# Substitutions in a nanobody against a cyanobacterial HEAT repeat protein

The starting design was a nanobody (VHH) of 114 residues with no well-defined position on its target, a HEAT repeat domain-containing protein from Cyanophyceae. All structures and effects on binding described here were computational predictions rather than measurements.

Target sequence: MLSKTIEKYLKLFKDSSTPTESSRLLKEMKKELEISPPSVSEVIQELEKYASNPDYPVASLVMMAAWSNLSKDYTPILCQILNDESNNGLHESVIELLDGLRDERAIPALSKALTYRWSYDEWLNVPRKSLLALAEIGTPEAKKIIESAAQSPEELISEDANLILENW

Starting nanobody: QVQLVESGGGLVQAEGSLRLSCLVSGDYSENARMGWYRQAPGKQREFVARILGSRYIKYADSVRGRFTISKDNSKKTLYLQMGSLQPEDTAVYYCRLDQYGAYWGQGTQVTVSS

Residues are numbered sequentially along each chain, not by an antibody convention. Every substitution was in the nanobody, and each mutant was built on and compared with the baseline, the best design up to that point.

## S29D + K58V

S29 in CDR1 became an acidic aspartate and K58 in CDR2 a hydrophobic valine; neither original residue had assignable contacts. The mutant ranked lower than the starting design. Its placement was also uncertain, so contacts could not explain the result.

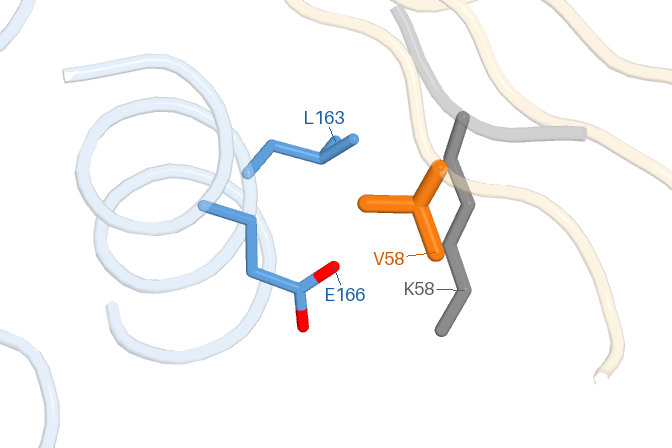
K58V near target L163 and E166, with the old side chain in gray, the new one in orange and target residues in blue. Only one of the repeated predictions is pictured each time, with dashes for its possible hydrogen bonds; a bond that most other predictions lack is treated as absent in the text.

## Y56R

Arginine replaced the aromatic Y56 of CDR2, which had no established partner. The modelled interaction got weaker, and no reliable pose emerged to show why.

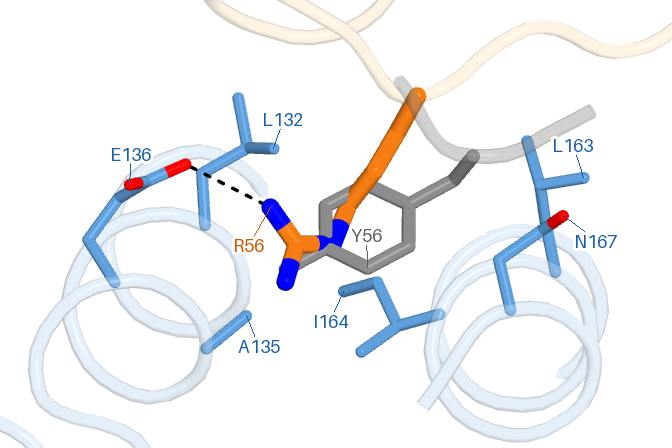
Y56R among target L132, E136, L163, I164 and N167.

## Y100M

In CDR3, Y100, likewise without defined contacts, was exchanged for a flexible methionine. This mutant was predicted to bind worse and remained unplaced. Loss of the ring or its hydroxyl may have mattered.

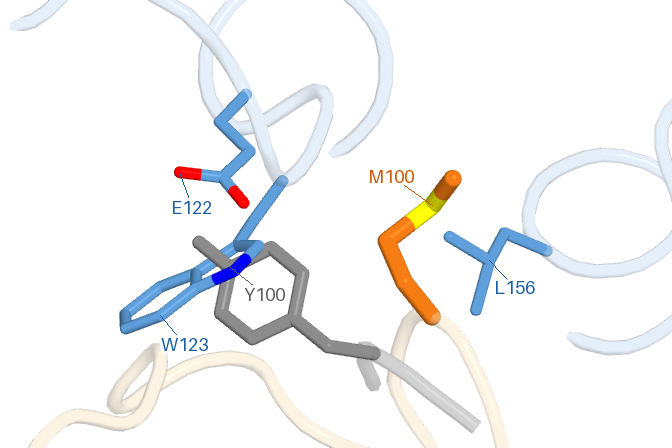
Y100M near target E122, W123 and L156, with the old binder laid onto the new pose.

## G101F

The neighbouring G101, whose partners were also unresolved, became phenylalanine. The modelled interface deteriorated. A bulky ring may have crowded or stiffened CDR3, although there was no dependable pose to support that reading.

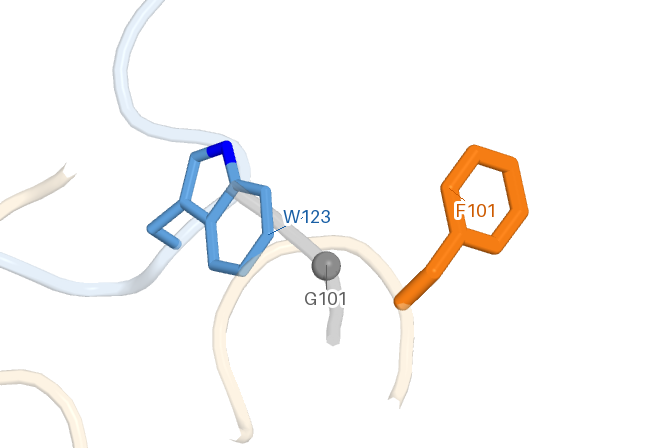
G101F beside target W123.

## K58Y

K58, still without an identifiable partner, was changed to tyrosine. The design ranked lower, and its position was too uncertain to suggest a cause.

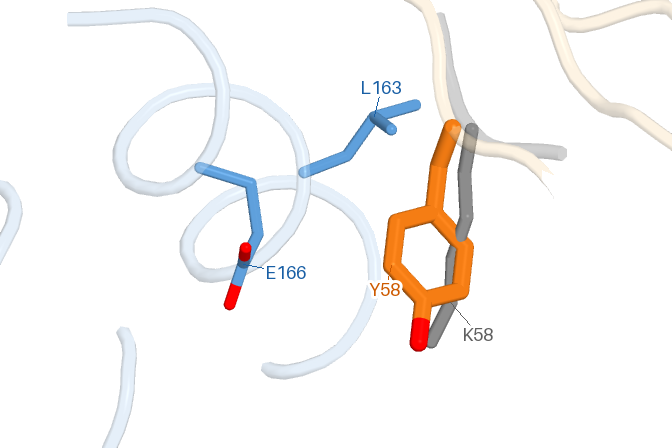
K58Y with target L163 and E166.

## Y28I

Isoleucine replaced Y28 in CDR1, another residue with no assignable contacts. The mutant ranked higher and became the baseline. The nanobody now had an interpretable pose, yet I28 made no consistent contact with the target. The benefit may have been indirect, perhaps through the shape of CDR1.

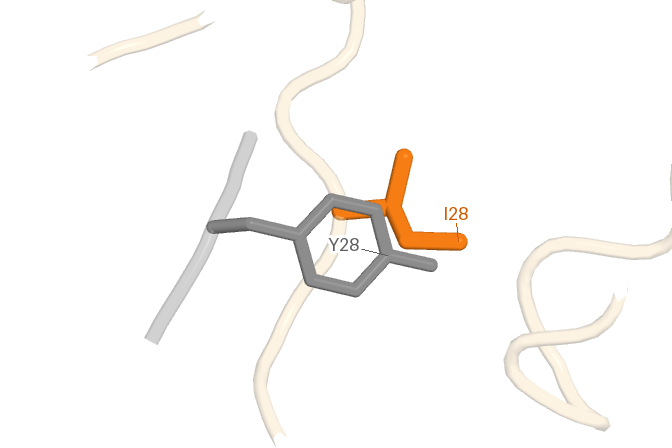
Y28I, with the old binder laid onto the new pose and no target residue close enough to draw.

## R55Y

R55 in CDR2, which formed a salt bridge with target E136, was changed to tyrosine. The modelled interaction became much weaker, and the pose lost its definition. A neutral ring cannot pair charges with glutamate, which suggests that the positive charge helped to hold CDR2 in place.

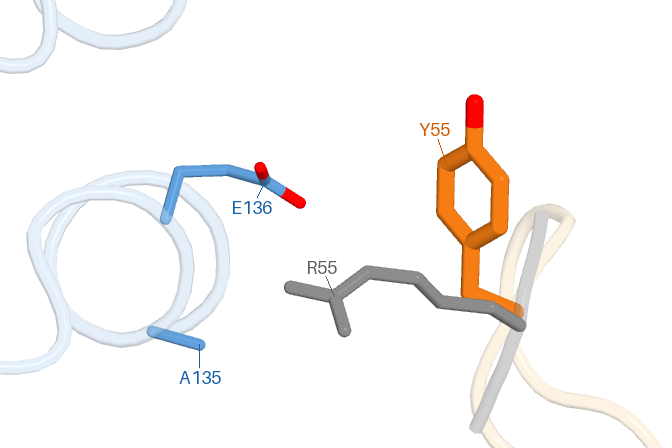
R55Y beside target A135 and E136.

## N31S

N31 in CDR1 hydrogen-bonded to target N125 and lay against K129. Shortening it to serine left the ranking essentially unchanged, and the substitution was not retained. S31 kept both contacts and added a backbone hydrogen bond to target R128, so one small polar residue apparently served about as well as the other.

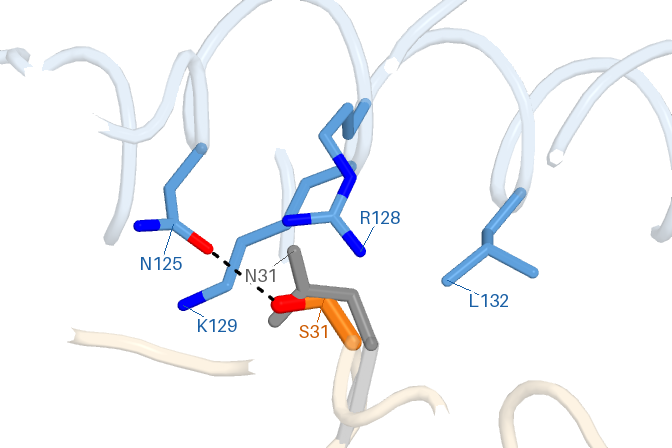
N31S with target N125, R128, K129 and L132.

## R33M

Methionine replaced R33 in CDR1. The arginine had formed salt bridges with target E159 and D160, rested against E159 and hydrogen-bonded to the backbone of L156, while lying near the like-charged R128. The modelled interface improved greatly, and R33M joined Y28I in the baseline.

The nanobody shifted, bringing M33 against target N125, R128, K129 and L132. Its S29 gained a hydrogen bond to target E96, R50 a salt bridge with target D160, and R96 a contact with target W123. In exchange, N31 lost its hydrogen bond to target N125, while R50 and L52 left target L163 and I164, respectively. Methionine probably relieved repulsion from R128 and suited the nonpolar surface offered by leucine and the stems of the basic side chains, although the wider rearrangement may share the credit.

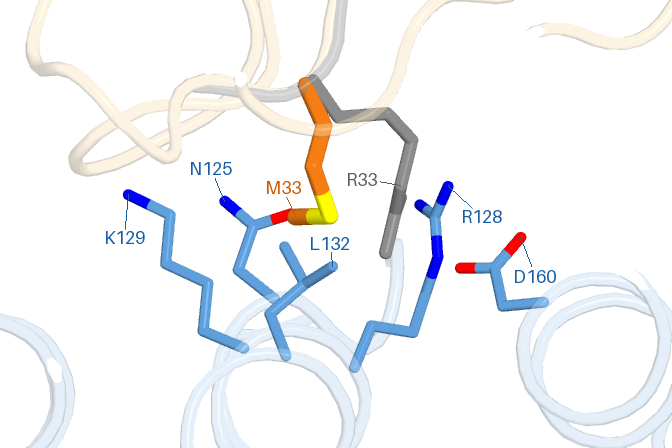
R33M among target N125, R128, K129, L132 and D160, with the old binder laid onto the new pose.

## R50H + I57S

In CDR2, R50 became histidine and I57 serine. R50 had formed salt bridges with target E159 and D160, close to the positive R128, whereas I57 only grazed target L163. The mutant ranked far lower and could no longer be placed reliably. The shorter, mostly neutral histidine probably failed to replace the salt bridges, but its effect could not be separated from that of I57S.

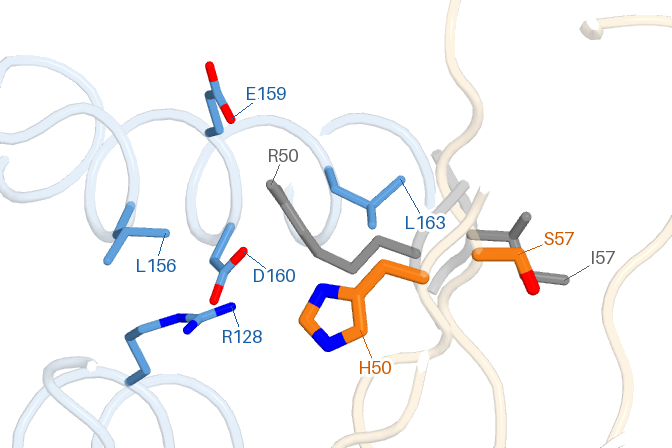
R50H + I57S with target R128, L156, E159, D160 and L163.

## R50I

Here R50 alone, the partner of target E159 and D160, was changed to isoleucine. Predicted binding was much worse. I50 merely brushed target R128, and the salt bridge from nanobody D98 to R128 also disappeared. Both mutants at position 50 were consistent with a need for a long, positive side chain at this acidic patch.

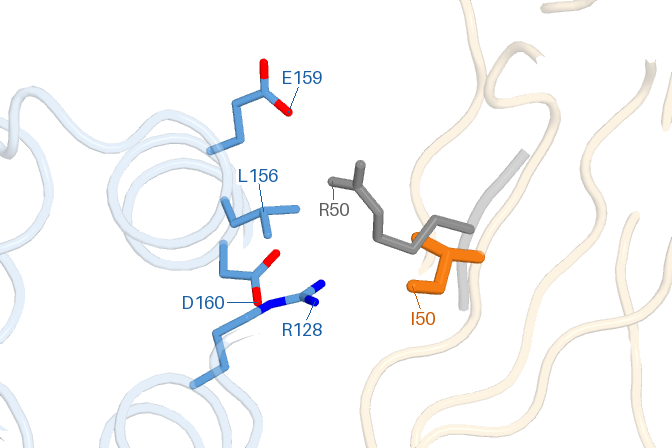
R50I near target R128, L156, E159 and D160.

## L52V + R96E

Valine replaced L52 of CDR2, which sat against target L132, D160 and L163, and glutamate replaced R96 of CDR3, which lay on target W123. The modelled interface deteriorated sharply, leaving no clear pose. Valine may have been too short to reach the leucines, and glutamate lacks the flat, positive group that suits a tryptophan ring. Either or both could have been responsible.

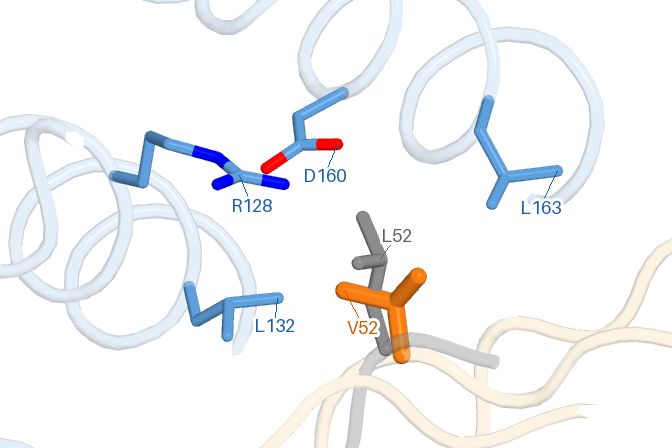
L52V with target R128, L132, D160 and L163.

## S29N + Y56T

S29, hydrogen-bonded to target E96, became asparagine, while Y56, now resting on target L132, L163, I164 and N167, became threonine. This pair ranked far below the baseline, and its placement was unresolved. Threonine probably covered less of that largely hydrophobic patch, though a disturbed hydrogen bond at position 29 may have contributed.

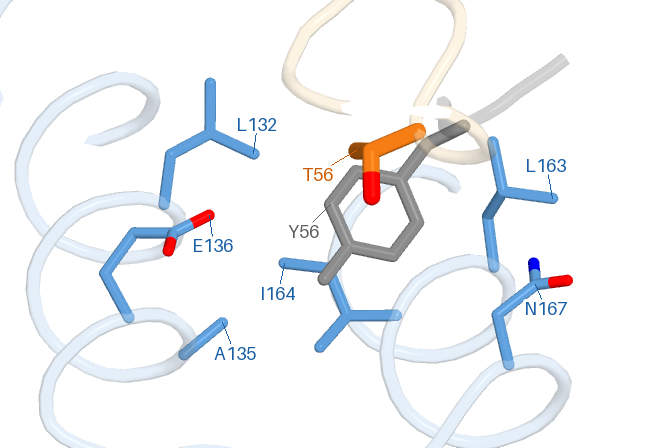
Y56T among target L132, L163, I164 and N167.

## Y56N

Y56, on the same patch around target L132 and I164, was next replaced on its own by asparagine. The modelled interaction weakened greatly, and the nanobody had no settled position. Together with the arginine and threonine mutants, this suggested that the site favored a large aromatic surface over a charged or small polar group.

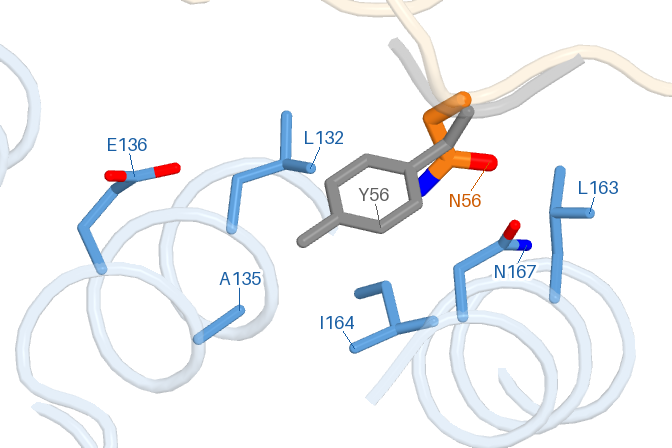
Y56N near target L132, L163, I164 and N167, with the mutant laid onto the earlier design's pose.

## N31L + R55K

Leucine replaced N31, which now touched target E96 and K129, and lysine replaced R55, the salt-bridge partner of target E136. The mutant was predicted to bind better, and both substitutions entered the baseline. L31 kept the asparagine's contacts and extended to target D99 and L132, while K55 preserved the salt bridge. Broader packing by leucine was a plausible explanation, but neither substitution was tested alone.

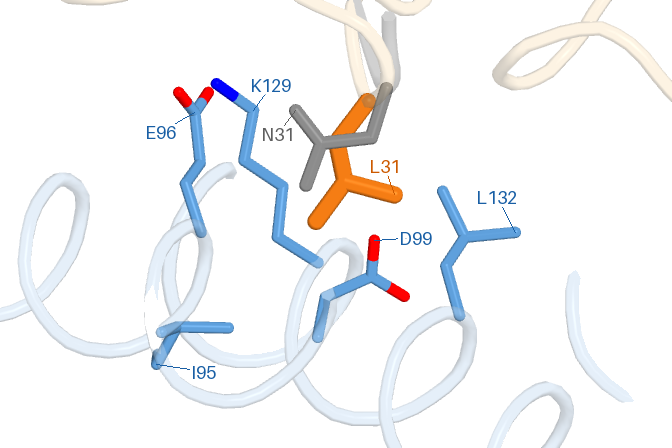
N31L with target I95, E96, D99, K129 and L132.

## R96N

R96, which lay against target W123, was changed to asparagine. The design ranked far lower, and its contacts could no longer be assigned. As with glutamate at this position, the shorter side chain may have forfeited a cation–π interaction with the tryptophan.

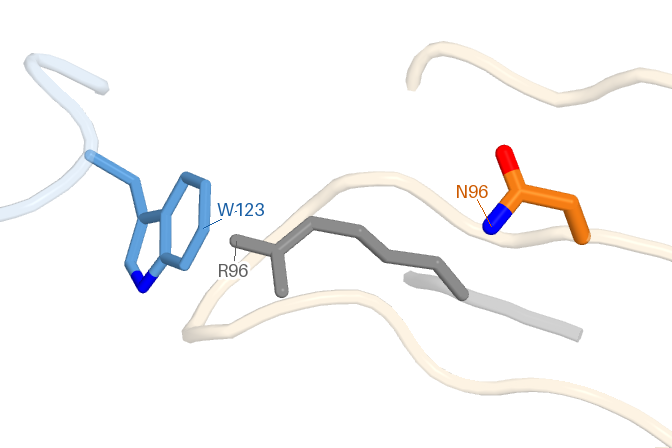
R96N beside target W123.

## Y28I + N31L + R33M + R55K

The best design carried these four substitutions and ranked far higher than the start, although its interface was predicted with only moderate confidence.

Final nanobody: QVQLVESGGGLVQAEGSLRLSCLVSGDISELAMMGWYRQAPGKQREFVARILGSKYIKYADSVRGRFTISKDNSKKTLYLQMGSLQPEDTAVYYCRLDQYGAYWGQGTQVTVSS

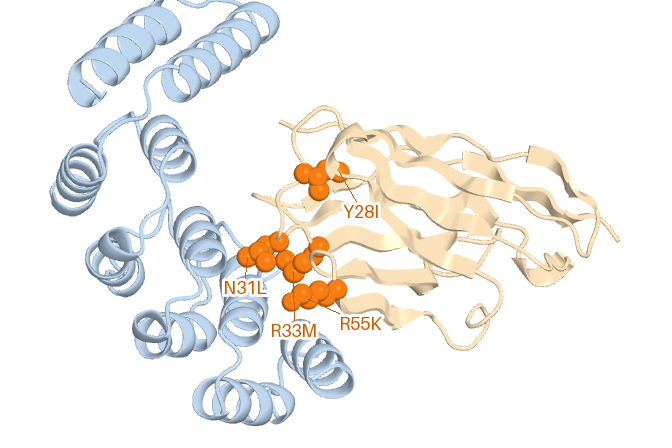
The final complex, with the target in pale blue, the nanobody in pale orange and side chains that differ from the start as orange spheres.

On this mostly helical site, the predictions favored a hydrophobic centre, with nanobody L31, M33, L52 and an aromatic Y56 gathered around target L132, the last two also reaching L163. Complementary charges surrounded it: R50 paired with target E159, lysine or arginine at 55 with target E136, and D98 with target R128. An arginine at 96 was preferred against target W123.

Nanobody S29 and Y100 hydrogen-bonded to target E96, and G101 made a backbone hydrogen bond to target N125, though these contacts were not tested individually in this pose. Isoleucine was favored over tyrosine at 28 despite making no steady contact.

The predictions argued against arginine at 33 beside target R128, against removing the positive side chains at 50, 55 or 96, and against trading the ring at 56 for a charged or small polar residue.